# Substitutions in an antibody Fv against a periplasmic protein

The target was a periplasmic protein from Enterobacterales, or possibly one domain of it. Its site combined hydrophobic and polar side chains on several helices with a loop near the N-terminus.

Target sequence: MKFPTIVLGLSSFIFSGMTLAAETTMQPEAITSALNLNKEQKSELIKLHASAEQCMNNIDAGKYQPKLFLEMIKKGQVDDAVFTQQITIQNELHTQAAHCRITYYTSISNMLTKAQKQKLLEMYQKGQ

Starting Fv: VH: QITLKESGPTLVKPTQTLTLTCTVSGFKVALWAMHWIRQPPGKALEWLGVIEFFEQTAYNAAFMSRLTITKDNSKNQVVLTMNNMDPVDTATYYCARAAFGSPLPANWGQGTLVTVSS VL: DIQMTQSPSSLSASVGDRVTITCKASQDISNKLAWYQQKPGKAPKLLIYDAKIRRTGVPDRFSGSGYGTDFTFTISSLQPEDIATYFCQQDYSLPFTFGQGTKLEIK

This is the structural model for those sequences.
């Protein structure tokens, strides 16, 4: 499945080892410029970006303990219960981060005119 | 309000290991990409590496053999460890957080001077 | 690694002058070029990203242009507070790399 990294909430930055060409397109200033947003839209966009950062900051990552995988490697033994628990936590964190991202993008769409929304969709398709 | 603060300033002797701690507030380090960048006196900035979401790392190949970046999520810290320090490693070291949806280092610490001398 | 070559290395200009700094990448980096201002003893401040996009709060006199390998940073009317060193940086691929800087002084 080749869904955009932006939608999944993970940066492909490290995994791809490749170009970062699409990732800054969704920054407030880049969107304002590309869509020619008015002052009210720009003000709302800044708030939406701040809300997206708060969304990320509300995720509780305290149960994620990646050192436990390293301990299994050191012992040469998989603890299946700990492994399953930690993978489940990792998937939940991924899901929550992805939800923060899609909420940001859909909230942006909701404040746009029809013409601006079409331009945004073209930008998204080109970045893919 | 986002803040980042590097430990130090630090004096190390050649061959010793440098450990720097970046303590942050206003966000949870576990979920954000954190960069280390340094600036030798009067020279260009050098990107050292990044630790990302799920603690995956990438390092500048020039430093990879002696560089480790880790997170301590319970203390809300990012830690830089650099082995076998040499006088040429004298620099101001910065930690920085990427912005939401961007790989660029957006929020920088004030920097800390690391001096490597006998 | 992508080398970033900046020109000139230093520049002296008068208040009100148009200042132009160039940055050349050793390969095509699309629009993935940022410009930073660094005042003595301070961390770099990001002014422009994606070659031409000005960050919120950055005065209009600062601008950028370019695509591919050749990039230009312009201060349309130099102000006394613009004394600083200016760096370009590519964010096309890792490792991130910086230009050597242009030290800007007021005559």
């Amino acid at each position: 499945m080749k869904f955009p990294t932006i939608v999944l909430g993970l940066s492909s930055f490290i995994f791809s080892g490749m170009t970062l060409a699409a990732e800054t397109t969704m920054q407030p200033e880049a969107i304002t410029s590309a869509l020619n947003l008015n002052k009210e839209q720009k003000s709302e966009l800044i708030k939406l970006h701040a809300s997206a950062e708060q969304c990320m900051n509300n995720i509780d990552a305290g149960k994620y303990q990646p050192k436990l995988f390293l301990e299994m490697i050191k012992k040469g033994q998989v603890d299946d219960a700990v492994f399953t628990q930690q993978i489940t936590i990792q998937n939940e964190l991924h899901t929550q981060a992805a939800h923060c991202r899609i909420t940001y993008y859909t909230s942006i769409s909701n404040m746009l005119t029809k013409a601006q929304k079409q331009k945004l969709l073209e930008m998204y398709q080109k970045g893919q | 309000q986002i803040t980042l603060k590097e430990s130090g300033p630090t004096l190390v002797k050649p061959t010793q290991t440098l450990t720097l701690t970046c303590t942050v507030s206003g966000f949870k380090v576990a979920l954000w990409a954190m960069h280390w960048i340094r600036q030798p006196p009067g020279k260009a900035l050098e990107w050292l590496g990044v630790i990302e979401f799920f603690e995956q790392t990438a390092y500048n190949a020039a430093f990879m053999s002696r560089l480790t970046i880790t997170k301590d999520n319970s203390k809300n810290q990012v830690v830089l460890t650099m082995n076998n320090m040499d006088p040429v490693d004298t620099a101001t070291y910065y930690c920085a957080r990427a912005a939401f949806g961007s790989p660029l280092p957006a929020n920088w610490g004030q920097g800390t001077l690391v001096t490597v001398s006998s | 690694d992508i080398q970033m070559t900046q020109s000139p290395s230093s520049l002296s200009a008068s208040v009100g002058d148009r200042v132009t700094i160039t940055c050349k990448a050793s390969q095509d980096i699309s629009n993935k070029l940022a410009w930073y201002q660094q005042k003595p003893g301070k961390a770099p401040k990001l002014l422009i990203y994606d070659a031409k996009i000005r960050r919120t709060g950055v005065p209009d006199r600062f601008s950028g242009s370019g695509y591919g390998t050749d990039f230009t940073f312009t201060i349309s009317s130099l102000q006394p507070e613009d004394i600083a060193t200016y760096f370009c940086q590519q964010d096309y691929s890792l490792p991130f790399t910086f230009g050597q800087g242009t030290k800007l002084e007021i005559k």

Numbering runs sequentially along each chain and follows no antibody scheme. At the start, the heavy-chain loops reached target residues including Leu10, Glu53, Met56 and Tyr64, while the light chain lay along target Leu20 to Ala30. All structures and binding effects described here are model predictions, and experiments might show otherwise.

## 1. Light D91E

Light Asp91, in CDR-L3, only grazed target Leu20 and Thr24. Replacing it with glutamate left computed binding about level, and the starting Fv remained the working design. The longer acid kept just a faint contact with target Thr24.

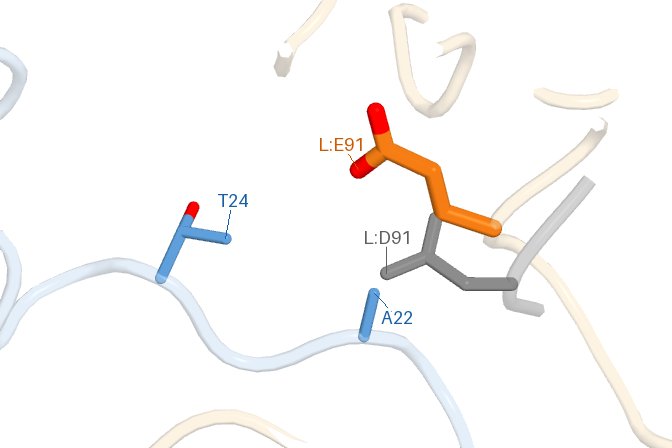
Light D91E near target Ala22 and Thr24, with the old side chain gray, the new one orange and target residues blue. The close-ups each come from a single predicted structure, whose polar contacts are dashed; some don't hold up in repeat predictions, and the text doesn't count them.

## 2. Heavy L31M

Heavy Leu31, in CDR-H1, rested against target Ile59 and Ala61. The methionine mutant was superior by the score and became the working design. Met31 contacted target Met56 and Ile59, and neighboring heavy Trp32 gained packing against target Asn57. The flexible, unbranched side chain probably fitted this hydrophobic patch better, although heavy Gly26 lost its backbone hydrogen bond to target Asn57 and heavy Val50 lost contact with target Phe13.

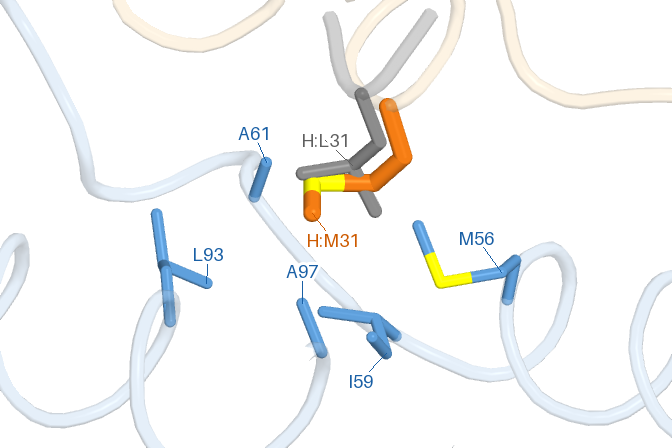
Heavy L31M among target Met56, Ile59, Ala61 and Leu93.

## 3. Heavy E55D

Heavy Glu55, in CDR-H2, lay against target Pro66. Shortening it to aspartate made no clear difference to the score, so the working design stood. The proline contact faded while heavy Phe54 gained a backbone hydrogen bond to target Tyr64, perhaps an even trade.

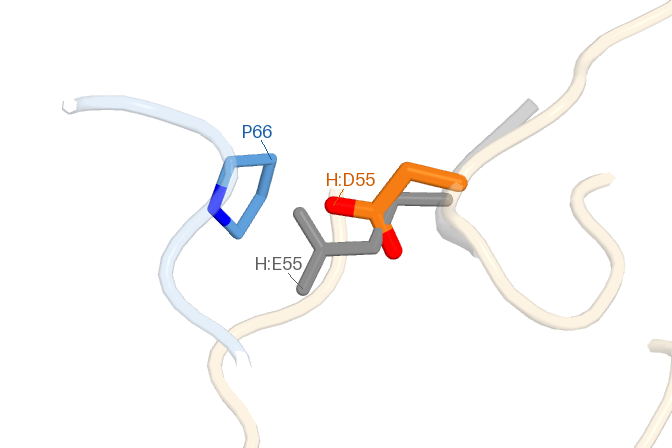
Heavy E55D beside target Pro66.

## 4. Heavy E52L

Leucine replaced heavy Glu52, a CDR-H2 residue in contact with target Ile14. Computed binding held steady, and the mutant was set aside. Although chemically suited to its hydrophobic neighbors, Leu52 only brushed target Ile14 and Phe15.

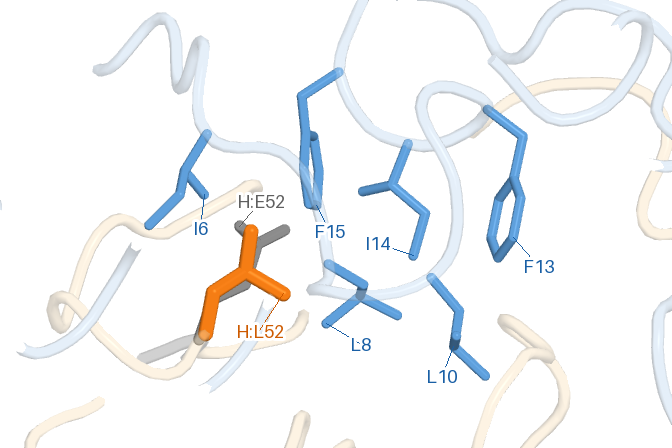
Heavy E52L with target Leu10, Phe13, Ile14 and Phe15.

## 5. Heavy F53L and G101Y, light L94Y

In the working design, heavy Phe53 contacted target Phe15 and Ala97, heavy Gly101 skimmed target Glu23, Thr24 and Gln27, and light Leu94 had no stable partner. The triple mutant was comparable by the score and was not kept.

In a shifted pose, heavy Tyr101 packed against target Met26, Met56 and Arg101 and hydrogen-bonded to the backbone of target Ala97. Losses may have offset this: heavy Leu53 made little contact, and heavy Phe100 lost its backbone hydrogen bond to target His49 and its packing with target Glu53. Light Tyr94 found no partner.

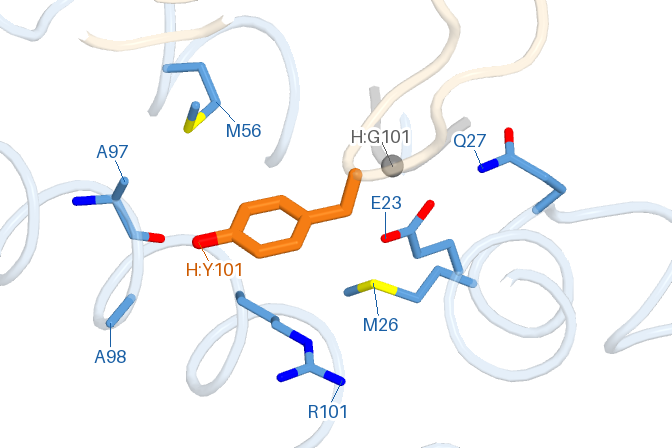
Heavy G101Y with target Met26, Met56, Ala97 and Arg101.

## 6. Heavy R97L, G101R and S102A

These substitutions all fell in CDR-H3, where Arg97 formed a salt bridge with target Glu53, Gly101 made only glancing contacts and Ser102 leaned on target Gln27. Computed binding went down sharply, and the mutant was dropped.

The pose moved, the salt bridge disappeared and heavy Ala102 scarcely reached target Gln27. The new heavy arginine made a backbone hydrogen bond with target Thr25 but sat against target Arg101. Losing a charge pair while bringing two positive charges together was a plausible cause, though neither effect was isolated.

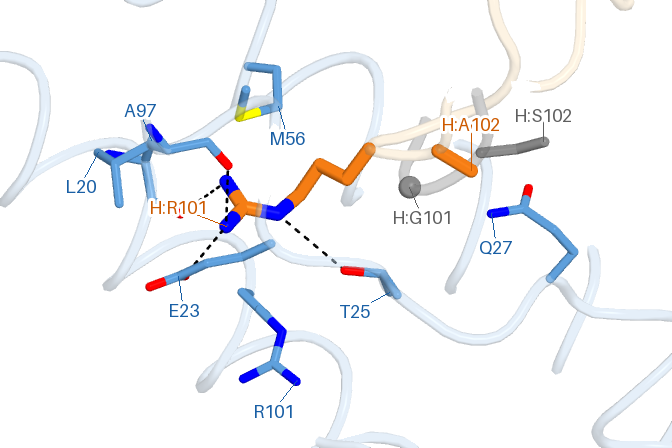
Heavy G101R and S102A near target Thr25, Gln27 and Arg101.

## 7. Heavy F53Q

Glutamine replaced the CDR-H2 ring that lay against target Phe15 and Ala97. The score hardly moved, leaving the working design as it was. Heavy Gln53 made only marginal contact with target Met56 and Ala97, which suggested that the aromatic packing had contributed little.

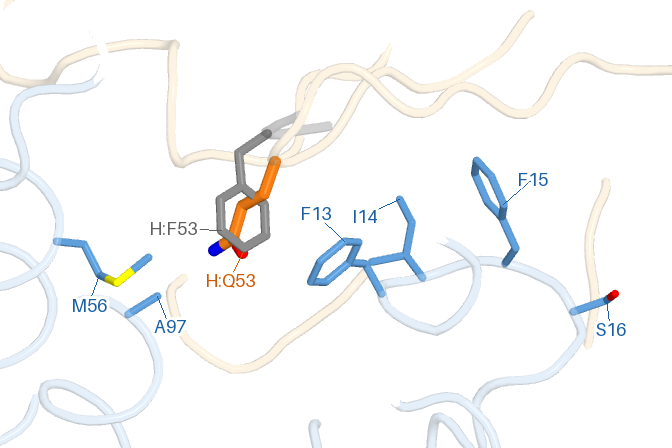
Heavy F53Q with target Phe15, Met56 and Ala97.

## 8. Heavy G26H

Heavy Gly26, in CDR-H1, was at this stage just within reach of target Asn57. With histidine there, computed binding was essentially unchanged, and glycine was retained. The added ring made no firmer contact.

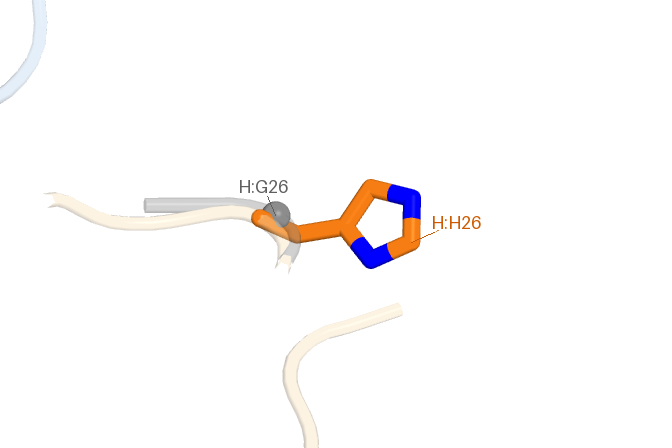
Heavy G26H, with no target residue near enough to draw.

## 9. Light R54H

Light Arg54, in CDR-L2, had a tenuous contact with target Glu29. The histidine mutant roughly tied with the working design by the score and was not adopted. The contact stayed tenuous, so the positive charge had probably mattered little. The pose also shifted, and heavy Trp32 lost its packing against target Asn57.

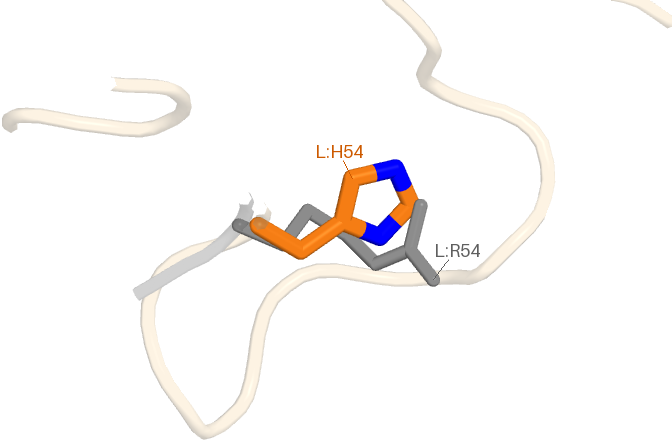
Light R54H, without any target residue close enough to show.

## 10. Heavy E52L, F53E and P103L

Heavy Glu52 contacted target Ile14, heavy Phe53 met target Phe15 and Ala97, and heavy Pro103 in CDR-H3 sat against target Leu20. With all three replaced, computed binding went up, and this mutant became the working design.

The Fv settled differently. Heavy Leu52 packed against target Leu10 and Ile14, heavy Glu53 hydrogen-bonded to the backbone of target Leu10, and heavy Leu103 reached target Leu10, Leu20 and Ala22. Light Asp91 gained a backbone hydrogen bond with target Ala22. Heavy Phe100 picked up target Met26 but lost its bond to target His49.

The leucines plausibly covered hydrophobic surface while the carboxylate satisfied a backbone amide. Since E52L alone had been neutral, the gain apparently required at least one of the other substitutions.

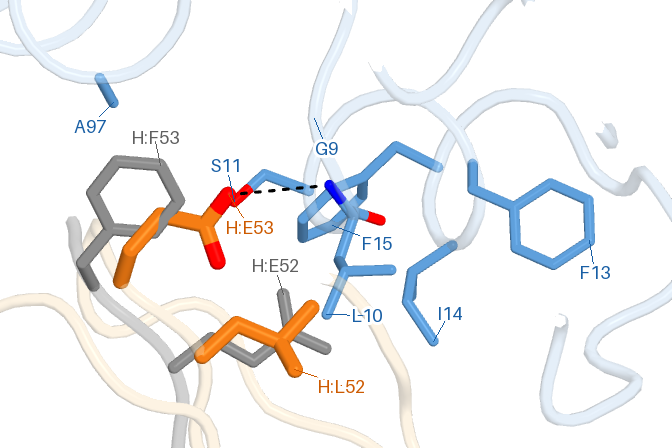
Heavy F53E and E52L near target Leu10, Ser11, Ile14 and Phe15.

## 11. Heavy F54R

Heavy Phe54, in CDR-H2, nestled among target Tyr64, Gln90, Leu93 and His94. The arginine mutant was far inferior by the score and was discarded. Its placement on the target was too uncertain to assign contacts. A charged side chain was probably a poor match for this partly aromatic, partly aliphatic pocket.

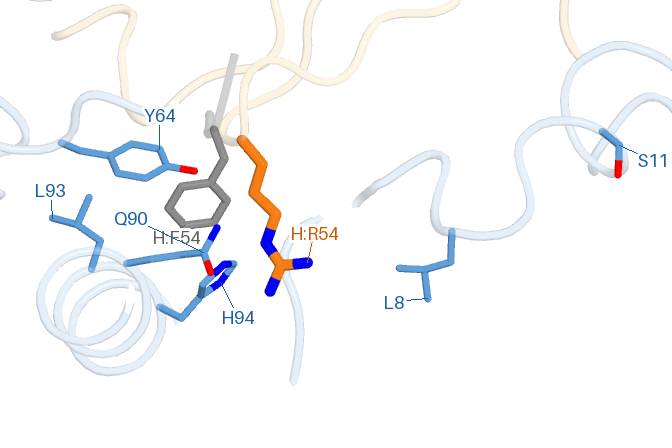
Heavy F54R with target Tyr64, Gln90, Leu93 and His94.

## 12. Heavy E55D and P105I

Heavy Glu55 still rested on target Pro66, while heavy Pro105, in CDR-H3, had no consistent target contact. The double mutant proved superior by the score and was carried forward as the working design.

Asp55 merely grazed target Tyr64 and Pro66, and Ile105 had no stable target partner, so the contacts did not explain the gain. E55D had been neutral earlier, which hinted at an effect of Ile105 on loop shape, but that test had used a different background.

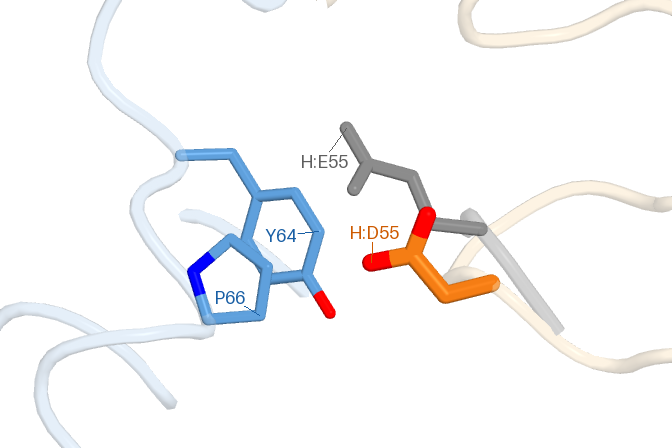
Heavy E55D beside target Tyr64 and Pro66.

## 13. Light K32S and L33V

In CDR-L1, Lys32 lay against target Ala21 and hydrogen-bonded to the backbone of target Ala22, whereas Leu33 did not engage the target. Computed binding went down when both were shortened, and the pair was rejected. Neither new residue held a target contact. Serine was probably too short to reach the loop, though an indirect effect of valine remained possible.

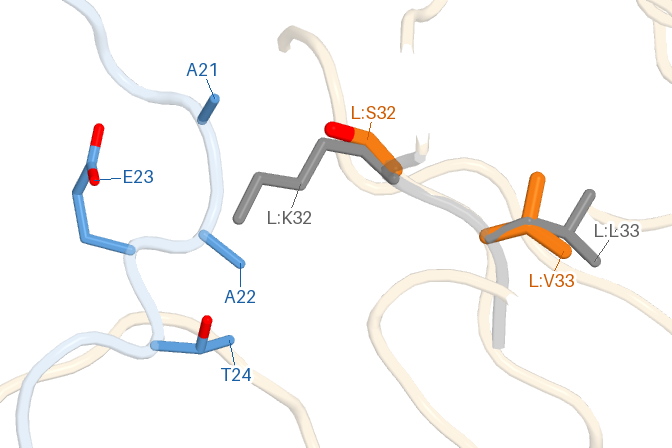
Light K32S and L33V near target Ala21, Ala22, Glu23 and Thr24.

## 14. Heavy F54L and N107Y

Heavy Phe54 occupied its pocket beside target Tyr64, and heavy Asn107 in CDR-H3 had no regular target partner. By the score, this mutant was on a par with the working design, which stayed in place.

Leu54 kept target Tyr64, Gln90 and Leu93 but not His94, Tyr107 added no contact, and a few interactions elsewhere came and went. An aliphatic side chain seemed adequate in the pocket, at least alongside N107Y.

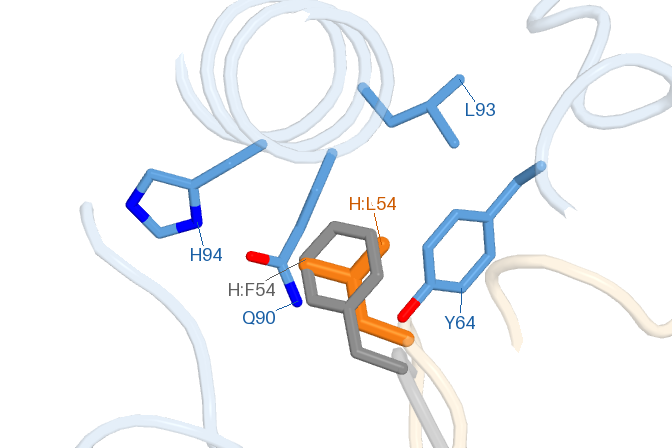
Heavy F54L among target Tyr64, Gln90, Leu93 and His94.

## 15. Heavy G26D, F54N and L103Y

In the working design, heavy Gly26 again made a backbone hydrogen bond to target Asn57, heavy Phe54 filled its pocket and heavy Leu103 contacted target Ala22. Computed binding went down steeply for the triple mutant, which was not kept.

Heavy Asp26 lost the hydrogen bond, and heavy Asn54 only skirted the pocket. In the altered pose, heavy Tyr103 met target Leu20 and Thr24, but heavy Leu52 and Glu53 lost their hold on target Leu10. Loss of hydrophobic packing at position 54 would fit the arginine and leucine results, although any of the three substitutions could have contributed.

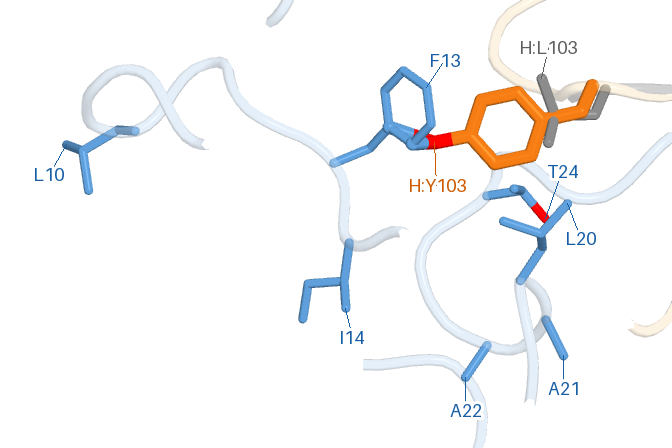
Heavy L103Y with target Leu20, Ala22 and Thr24.

## The best design and what the predictions favored

Mutant 12 was the best overall, far superior to the start by the score and with a confidently predicted interface. It carried heavy L31M, E52L, F53E, E55D, P103L and P105I, with the light chain unchanged.

Final Fv: VH: QITLKESGPTLVKPTQTLTLTCTVSGFKVAMWAMHWIRQPPGKALEWLGVILEFDQTAYNAAFMSRLTITKDNSKNQVVLTMNNMDPVDTATYYCARAAFGSLLIANWGQGTLVTVSS VL: DIQMTQSPSSLSASVGDRVTITCKASQDISNKLAWYQQKPGKAPKLLIYDAKIRRTGVPDRFSGSGYGTDFTFTISSLQPEDIATYFCQQDYSLPFTFGQGTKLEIK

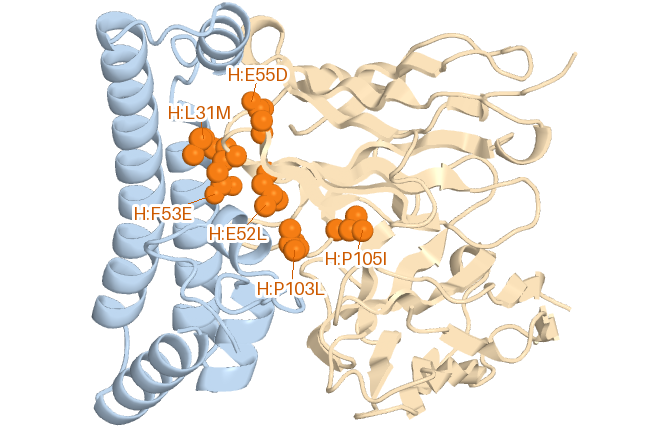
The final complex, with the target pale blue, the binder pale orange and side chains differing from the start as orange spheres.

The predictions favored hydrophobic heavy-chain residues against the target's helices: methionine at 31 beside target Ile59 and Leu93, and phenylalanine at 54, where leucine also appeared tolerable. Leucines at heavy 52 and 103 with glutamate at 53 were favored as a group, as were heavy Asp55 and Ile105. Heavy Trp32 and Phe100, never varied, supplied aromatic packing around target Met56, and heavy Arg97 paired with target Glu53.

On the light chain, the favored design kept the long Lys32 reaching the target loop, while residues 91 to 93 made backbone hydrogen bonds with target Leu20 to Ala22. Light Asp50 hydrogen-bonded to target Thr24, and light Tyr49 and Thr56 to target Glu29.

The predictions most clearly disfavored arginine at heavy 54. On evidence from combined substitutions only, they also argued against a small polar residue there, removing the heavy Arg97 salt bridge, placing positive charge beside target Arg101 and shortening light Lys32.